# Antibody Fv variants against thiamine biosynthesis protein ThiS

The target was thiamine biosynthesis protein ThiS from Bacteroidales.

Target sequence: MNIKVNNKEMIVPEGSSLSQLSQTLNLPEKGVAIAVNNQMIPRQNWLDKKLAENDQIVVIKAACGG

Starting Fv, numbered sequentially along each chain: VH: QVQLQESGPGLVKPSETLSLTCTVSGGSITNFRYLWGWIRQPPGKGLEWIGSIFVVDPTSYNPSLKSRVTISVDTSKNQFSLKMNSMTAADTAVYYCARADFLITDNLDEGNPVYFAYWGQGTLVTVSS VL: QSALTQPPSVSGAPGQRVAISCTGSSANGGGLGAVHWYQQLPRTAPKLLIYGSSKRASGVPDRFSGSQSGTSASLVITGLQPEDEADYFCQSDDISLKATVFGTGTKVTVL

Predicted starting complex, target first:
């Protein structure tokens, strides 16, 4: 299925969770926030958050913060 | 229409601790899209970043100040605060709080740059006997 | 901490063009990420003008423009007006220091 991550097109397997996406993107254990369709998803909910076709995903990781 | 307001003492004695608070209105400090920063400006001189706090951790500090600076949040009051130990005359400056916004990029390896979109009015802190 | 280098001052008559440079201060040709620009009118807080090297903040006139090439960025003011007399600061992130850094500041004088 097709999604957007920071306005870049990306293809992920059907039924992918936000947790699986975070592993694919190699995101660090802390200092990262993710929103799906303008709704912030707390890290504790990433495992249960299923992605859908054309989801708009914003990943925020500070360049200067560690 | 976010607004930031610094508060705290205008006069600090040498070797004592500065404590400042920034009150945020028109938006939540728990908003994951923003960092909250402290910047200072000695009279007639340039801007120096002190540090920034991100609600999902971590706090970042200017390496030259890190040993004596702590930034914290109080989510119930929608405030963030600065403590700076061991004040000297060289620390006399206008202190600003600011909201930093992320520049969203597709370069996830380096992370997102930040810029300070909104500033408080500033508060002068003088270090004098 | 390292600061971004700016000229101390520039001046121009009303209607003229002025340019302000912003360069990395590293002895080895400093890397320069996205650059942001701030205007500071006398006795006021800084105000965002340009972010992401070239994007104007809301309400900023189009006579202000930013650009970046290599390790250098530039703020250009065309059609210089008396209210443009202010201090201007660039800002970027220094990835190696893991820090936010400001430029040394430039005073713009309108003659």
């Amino acid at each position: 299925m097709n999604i957007k991550v920071n306005n870049k097109e990306m293809i992920v397997p059907e039924g992918s969770s936000l947790s699986q996406l975070s592993q694919t993107l190699n995101l660090p254990e802390k200092g990262v926030a993710i929103a799906v369709n303008n709704q912030m998803i707390p890290r504790q909910n990433w495992l249960d958050k299923k992605l859908a076709e054309n989801d708009q995903i914003v990943v925020i990781k500070a360049a200067c913060g560690g | 229409q976010v607004q930031l307001q610094e508060s705290g003492p205008g006069l600090v004695k040498p070797s004592e601790t500065l404590s400042l608070t920034c009150t945020v209105s028109g938006g939540s400090i728990t908003n994951f899209r923003y960092l909250w920063g402290w910047i200072r400006q000695p009279p007639g001189k340039g801007l120096e970043w002190i540090g920034s706090i991100f609600v999902v951790d971590p706090t970042s500090y200017n390496p030259s100040l890190k040993s004596r600076v702590t930034i914290s949040v109080d989510t119930s009051k929608n405030q963030f605060s600065l403590k700076m130990n061991s004040m000297t005359a060289a620390d006399t400056a206008v202190y600003y709080c600011a909201r930093a916004d992320f520049l969203i990029t597709d370069n996830l390896d380096e992370g997102n740059p930040v810029y300070f979109a909104y500033w408080g009015q500033g508060t002068l802190v003088t270090v004098s006997s | 901490q390292s600061a971004l280098t700016q000229p101390p001052s520039v001046s121009g008559a009303p209607g003229q063009r002025v340019a302000i440079s912003c360069t990395g201060s590293s002895a080895n040709g400093g890397g320069l990420g996205a650059v942001h620009w701030y205007q500071q009118l006398p006795r006021t807080a800084p105000k965002l003008l340009i972010y992401g090297s070239s994007k104007r903040a809301s309400g900023v006139p189009d006579r202000f423009s930013g650009s970046q090439s290599g390790t250098s960025a530039s703020l250009v003011i065309t059609g210089l007006q008396p209210e443009d007399e202010a201090d201007y600061f660039c800002q970027s992130d220094d990835i190696s220091l893991k820090a936010t850094v400001f430029g040394t500041g430039t005073k713009v004088t309108v003659l």

All structures and outcomes were computational predictions, and none was confirmed by experiment.

## 1. Heavy-chain I104L and light-chain I95L

With heavy-chain I104L and light-chain I95L, the binder's predicted hold on the target was essentially unchanged. In CDR-H3, Ile104 had rested against target Asn6 and Ile60, whereas Leu104 lay against Val58. In CDR-L3, Leu95 reached target Ala63, where Ile95 had made no lasting contact. Both edits preserved size and hydrophobicity, and they appeared to redistribute packing without a net benefit. Neither was kept.

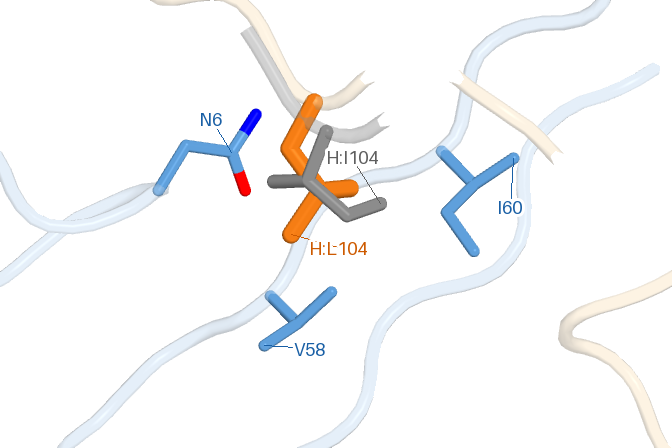
Heavy-chain I104L is shown with the old side chain in gray, the new one in orange, and target Asn6, Val58 and Ile60 in blue. Throughout, dashed lines are the polar contacts of just the one model drawn; the text follows the consensus of the predictions, so the two can differ.

## 2. Heavy-chain D109T and light-chain K98R

The binder with heavy-chain D109T and light-chain K98R was expected to bind about as avidly as the parent sequence. Heavy-chain residue 109 hydrogen-bonded to target Lys61 through its backbone, so threonine could serve as well as aspartate. Light-chain Lys98 had grazed target Cys64, and Arg98 only skimmed Ala63 to Gly65, which offer no acidic side chain to pair with. The parent sequence was retained.

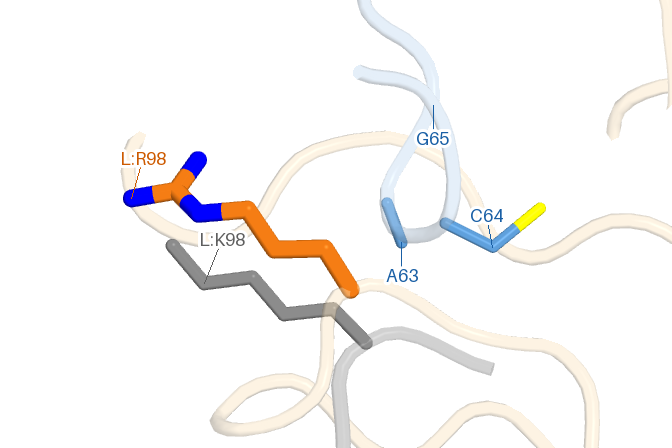
Light-chain K98R is shown beside target Ala63, Cys64 and Gly65.

## 3. Heavy-chain P58L and F102Y

The complex with the heavy-chain P58L/F102Y mutant was predicted to be about as tight as that of the parent sequence, although the pose shifted. In CDR-H2, Pro58 had contacted target Gly66, while Leu58 met Gly31 and Val32. In CDR-H3, Tyr102 kept phenylalanine's contact with target Ile60 but not with Ala62.

Among other changes, heavy-chain Phe32 left target Ala33 and Ile60, Phe54 gained Ala33, and Arg33 lost its hydrogen bond to target Asn38. Gains and losses seemed to cancel, and the edits were dropped.

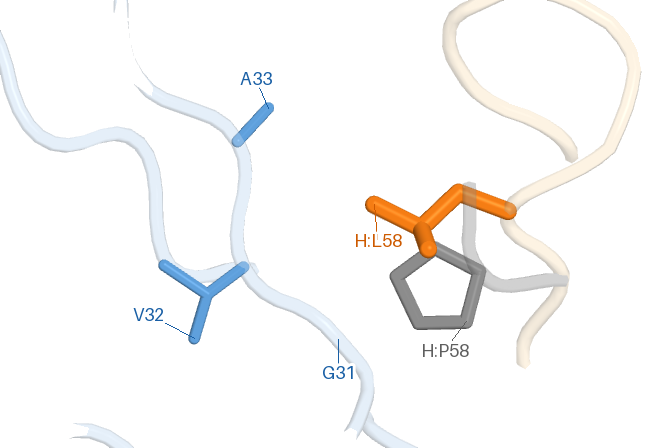
Heavy-chain P58L is shown near target Gly31, Val32 and Ala33, with the earlier binder superposed on the new pose.

## 4. Heavy-chain D57N and N112W

The affinity of the heavy-chain D57N/N112W mutant was estimated to be lower than that of the parent sequence, and no reliable binding pose emerged. Asp57 had made a main-chain hydrogen bond with target Gly31. Asn112 in CDR-H3 had paired its backbone with those of target Lys61 and Ala63, and its side chain had also bonded to the Lys61 backbone. A bulky indole may have been unable to fit this close polar pairing, but the edits were not tested separately. Both were discarded.

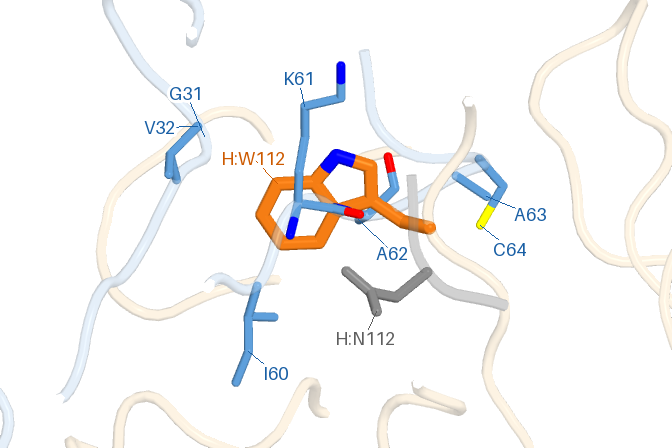
Heavy-chain N112W is shown near target Gly31, Val32 and Ile60 to Cys64, with the mutant superposed on the earlier pose.

## 5. Light-chain T100K

The light-chain T100K form was predicted to grip the target about as tightly as the parent sequence. Thr100 in CDR-L3 had only brushed target Cys64. The longer lysine lay against Gly66 and hydrogen-bonded to the backbones of Gly65 and Gly66. Polar bonds to a glycine-rich tail may barely repay the cost of displacing water and ordering flexible groups. The edit was not kept.

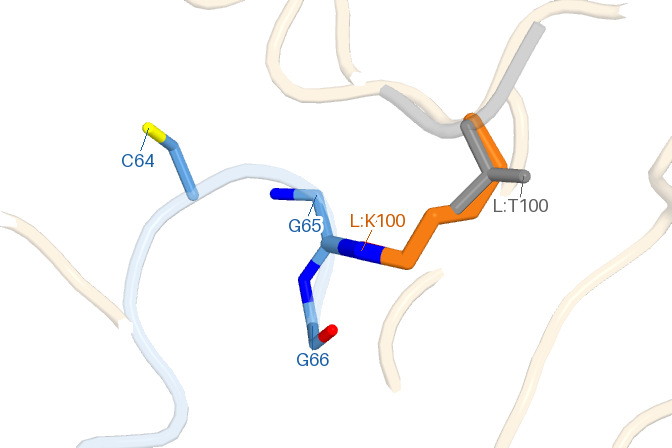
Light-chain T100K is shown with target Cys64, Gly65 and Gly66.

## 6. Heavy-chain F32R and G111K

The heavy-chain F32R/G111K mutant probably bound about as well as the parent sequence, according to the prediction. Phe32 in CDR-H1 had covered a hydrophobic patch formed by target Ala33, Ala35, Met40 and Ile60, which the charged Arg32 abandoned for Pro42. In CDR-H3, Lys111 packed along target Lys61 to Ala63, where glycine had hardly made contact.

Heavy-chain Arg33 also gained target Met40, and Leu108 gained Val5 and Asn6, while Phe54 lost Ile60 and Asp109 lost its bond to Lys61. The new packing may have offset the loss of the ring. Neither edit was carried forward.

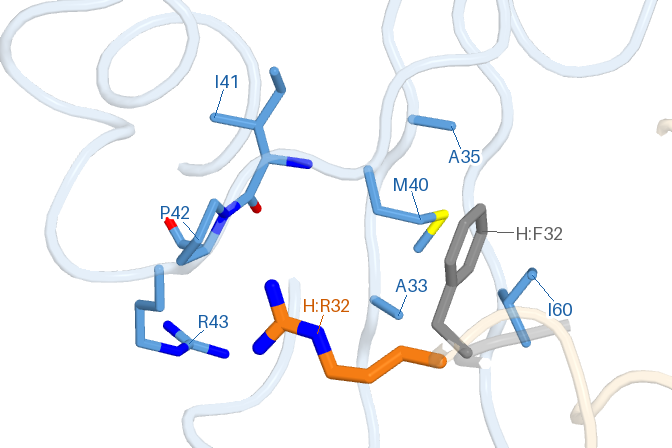
Heavy-chain F32R is shown with target Ala33, Ala35, Met40 to Arg43 and Ile60.

## 7. Heavy-chain V56K and F102M

With heavy-chain V56K and F102M, the modelled hold on the target stayed about the same. Val56 in CDR-H2 had lightly touched target Gly31 to Ala33 and Met40, and Lys56 found no stable partner. Met102 reproduced phenylalanine's packing on target Ile60 and Ala62, suggesting that a flexible nonpolar chain could stand in for the ring. Heavy-chain Ser60 and Asn112 also gained hydrogen bonds to the target backbone, at Cys64 and Val59 respectively. The parent sequence remained in place.

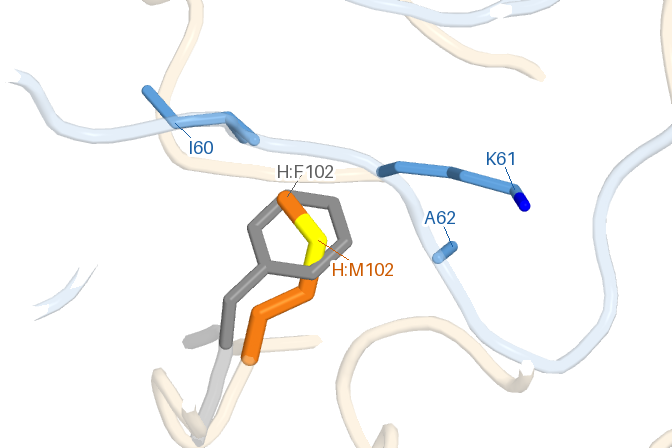
Heavy-chain F102M is shown against target Ile60, Lys61 and Ala62.

## 8. Heavy-chain I104V and P113V

The binder with heavy-chain I104V and P113V was expected to bind less avidly than the parent sequence, and it could not be placed on the target with confidence. Valine shortened the side chain that had contacted target Asn6 and Ile60. Pro113 had only grazed target Ala63, but its ring may have shaped CDR-H3 next to the hydrogen-bonding Asn112. Either edit could have been responsible, and both were dropped.

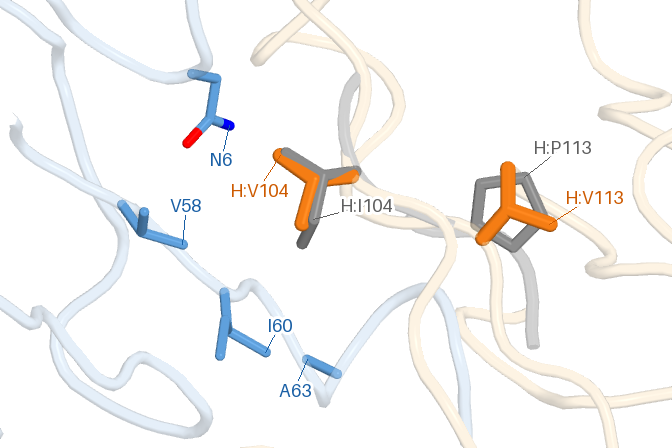
Heavy-chain I104V and P113V are shown with target Asn6, Val58, Ile60 and Ala63.

## 9. Heavy-chain F54W

The complex with the heavy-chain F54W mutant was predicted to be tighter than that of the parent sequence. Phe54 in CDR-H2 had packed only against target Ile60. Trp54 kept that contact and extended over Gly31, Val32, Ala33 and Ala62. Glycine and alanine leave room for a broad, flat ring to approach the backbone, so the indole probably buried more of this shallow, nonpolar surface. As a lone edit, F54W accounted for the improvement, and the mutant became the parent sequence.

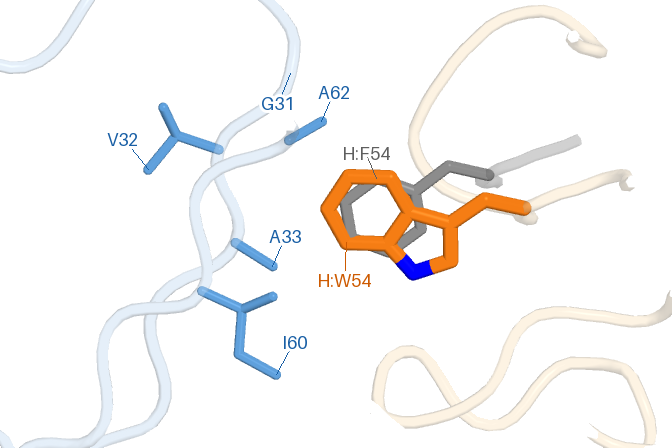
Heavy-chain F54W is shown with target Gly31, Val32, Ala33, Ile60 and Ala62.

## 10. Heavy-chain L108W and D109V

The affinity of the heavy-chain L108W/D109V mutant was estimated to be close to that of the parent sequence. Leu108 in CDR-H3 had contacted target Leu25 and Val59, and Trp108 added Val5 and Leu27. Both edited positions kept their backbone hydrogen bonds to target Lys61. The contacts did not explain why wider hydrophobic coverage brought no gain, and the edits were not kept.

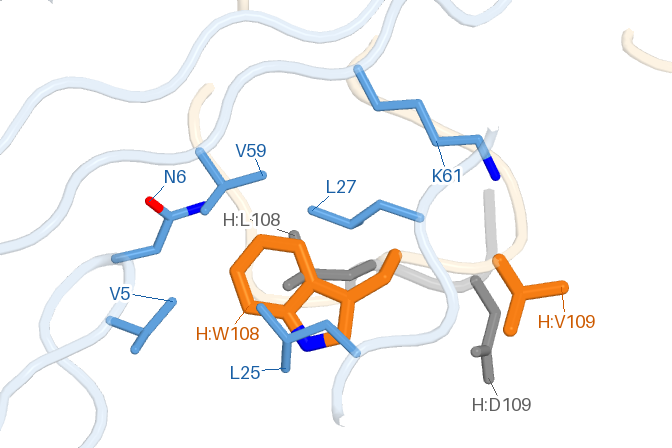
Heavy-chain L108W and D109V are shown with target Val5, Asn6, Leu25, Leu27, Val59 and Lys61.

## 11. Heavy-chain D106P and E110P

The heavy-chain D106P/E110P form was predicted to grip the target more tightly than the parent sequence. Pro106 lay against target Lys8, as aspartate had, and Pro110 skimmed Lys61 to Ala63, where glutamate had made no persistent contact. Heavy-chain Ile104 gained target Val58, but Leu108 lost Leu25 and Asp109 lost its bond to Lys61.

These contacts did not clearly account for the improvement. The prolines may have stiffened CDR-H3 in a shape suited to the target, or removing the acidic groups may have eased its burial. The pair was carried forward, with the individual contributions unresolved.

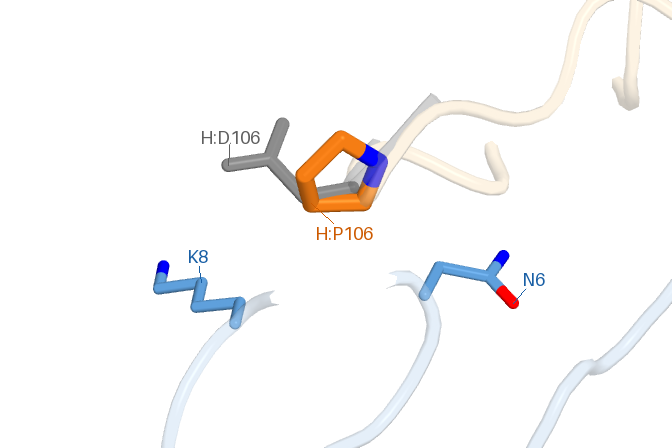
Heavy-chain D106P is shown beside target Asn6 and Lys8.

## 12. Heavy-chain F32H

The heavy-chain F32H mutant was predicted to bind the target worse than the parent sequence. His32 retained target Met40 but lost phenylalanine's contacts with Ala33, Ala35 and Ile60. The smaller, more polar ring was probably a poor cover for this hydrophobic patch, and a new contact between heavy-chain Ser60 and target Gly65 did not compensate. Phe32 was retained.

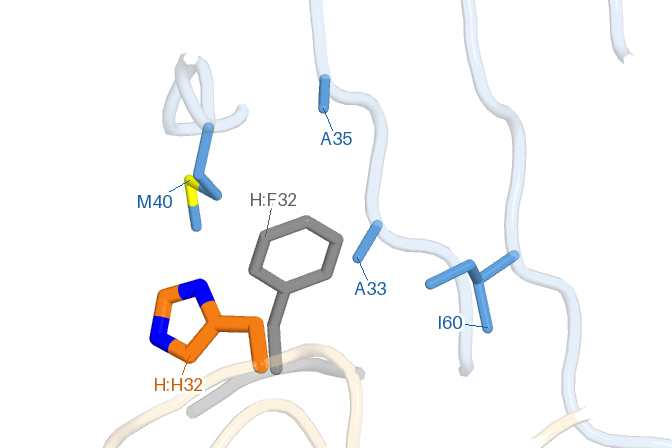
Heavy-chain F32H is shown with target Ala33, Ala35, Met40 and Ile60.

## 13. Heavy-chain F32V and F102V

With heavy-chain F32V and F102V, the predicted hold on the target loosened. Like histidine, Val32 reached only target Met40, which suggested that hydrophobicity without sufficient reach was not enough. Val102 still contacted target Ile60, as Phe102 did in the parent sequence. The lost contacts pointed to position 32, although a cost from the smaller residue at 102 could not be excluded. Both edits were discarded.

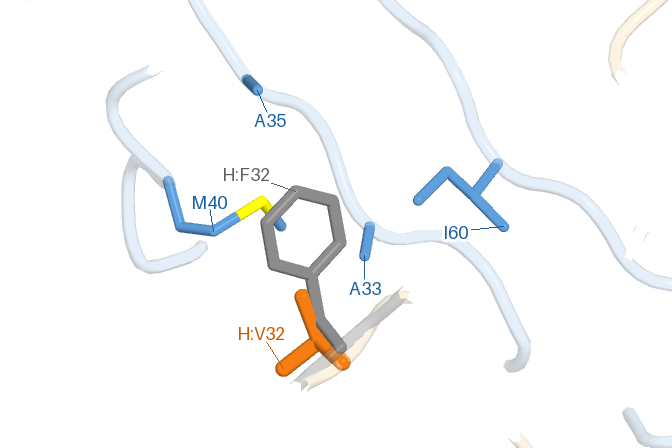
Heavy-chain F32V is shown with target Ala33, Ala35, Met40 and Ile60.

## 14. Light-chain A99P

The binder with light-chain A99P was expected to bind about as avidly as the parent sequence. Ala99 in CDR-L3 had brushed target Cys64, and Pro99 brushed Ala63 instead. This peripheral position seemed to tolerate proline without profiting from it, and the edit was not kept.

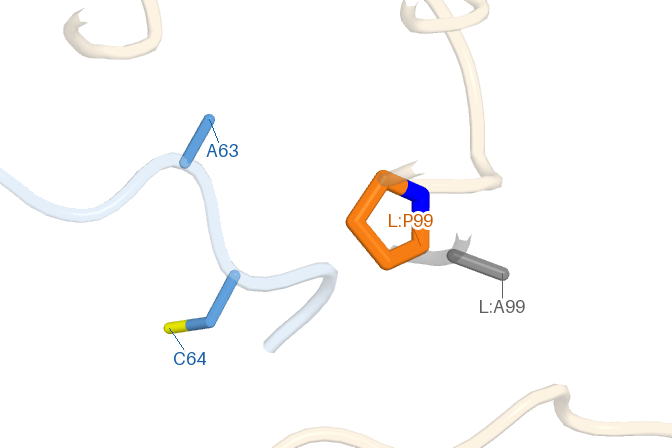
Light-chain A99P is shown near target Ala63 and Cys64.

## 15. Heavy-chain T59P and light-chain T100Y

The complex with heavy-chain T59P and light-chain T100Y was predicted to be tighter than that of the parent sequence. Neither threonine nor proline at heavy-chain position 59 made lasting contact with the target. Light-chain Tyr100 packed against target Cys64, which threonine had only grazed. Heavy-chain Ser60 gained a hydrogen bond to the target Gly66 backbone, heavy-chain Phe102 regained Ala62, and light-chain Ile95 met Ala63.

The target's C-terminal tail thus appeared better enclosed. The aromatic ring may have given the cysteine a surface to rest on, while Pro59 may have positioned the neighboring Ser60. Neither edit was isolated, and both entered the parent sequence.

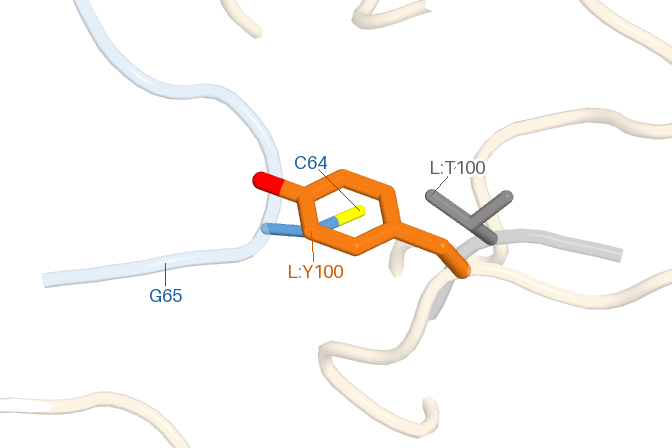
Light-chain T100Y is shown with target Cys64 and Gly65.

## 16. Heavy-chain F32Y

The affinity of the heavy-chain F32Y mutant was estimated to be similar to that of the parent sequence. Tyr32 preserved the contacts with target Ala33, Ala35, Met40 and Ile60, and its hydroxyl added no hydrogen bond to the target. The shared six-membered ring was probably what suited the patch. Phe32 was retained.

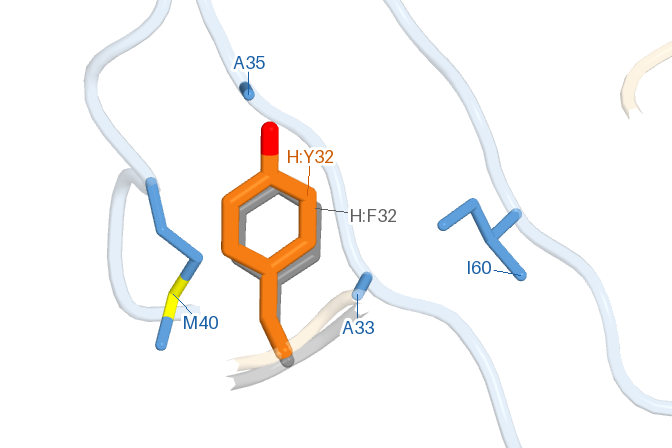
Heavy-chain F32Y is shown with target Ala33, Ala35, Met40 and Ile60.

## 17. Light-chain L32Y and I95S

The light-chain L32Y/I95S form was predicted to grip the target about as tightly as the parent sequence. Position 32 in CDR-L1 had no steady partner as either leucine or tyrosine. Ser95 gave up isoleucine's contact with target Ala63, and light-chain Asp93 lost Cys64, suggesting that these edge contacts contributed little. Neither edit was kept.

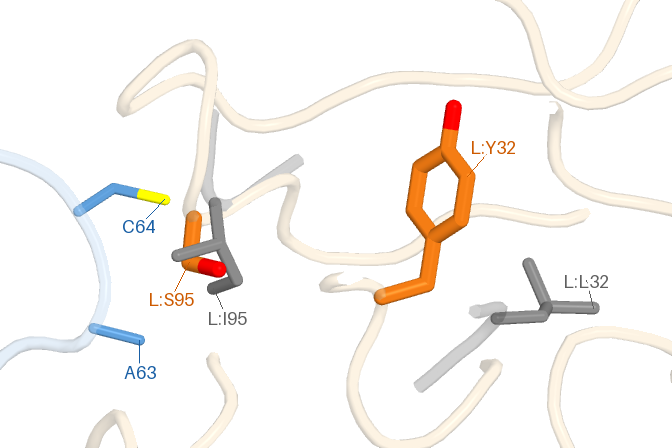
Light-chain I95S and L32Y are shown with target Ala63 and Cys64.

## Final design and target preferences

The best design was mutant 15, which carried heavy-chain F54W, T59P, D106P and E110P and light-chain T100Y. It was predicted to bind far better than the starting Fv, with moderate confidence in the modelled interface.

Final sequence: VH: QVQLQESGPGLVKPSETLSLTCTVSGGSITNFRYLWGWIRQPPGKGLEWIGSIWVVDPPSYNPSLKSRVTISVDTSKNQFSLKMNSMTAADTAVYYCARADFLITPNLDPGNPVYFAYWGQGTLVTVSS VL: QSALTQPPSVSGAPGQRVAISCTGSSANGGGLGAVHWYQQLPRTAPKLLIYGSSKRASGVPDRFSGSQSGTSASLVITGLQPEDEADYFCQSDDISLKAYVFGTGTKVTVL

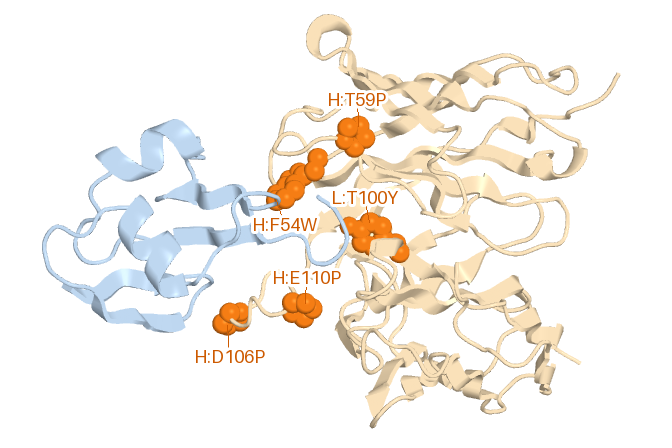
The final complex is shown with the target in pale blue, the binder in pale orange, and side chains that differ from the start as orange spheres.

The predictions favored broad nonpolar coverage of the strand surface around target Ile60. Tryptophan at heavy-chain position 54 gave the only gain traced to a single edit, and phenylalanine or tyrosine suited heavy-chain position 32. Heavy-chain Phe102 and Ile104 completed this packing, with methionine or tyrosine tolerated at 102 and leucine at 104 in paired edits.

In CDR-H3, the favored design kept backbone hydrogen bonds from Thr105 to target Asn6 and from Leu108 and Asn112 to target Lys61, with prolines replacing the acidic residues at 106 and 110. The target's tail was best accommodated with light-chain Tyr100 against Cys64 and heavy-chain Ser60 bonded to Gly66, in the presence of heavy-chain Pro59.

The predictions argued against shrinking heavy-chain Phe32, although arginine was tolerated there alongside G111K. They also disfavored the heavy-chain pairs D57N/N112W and I104V/P113V, each of which left no dependable pose. Basic side chains near the tail, and extra bulk at heavy-chain position 108, brought no predicted advantage in the mutants tested.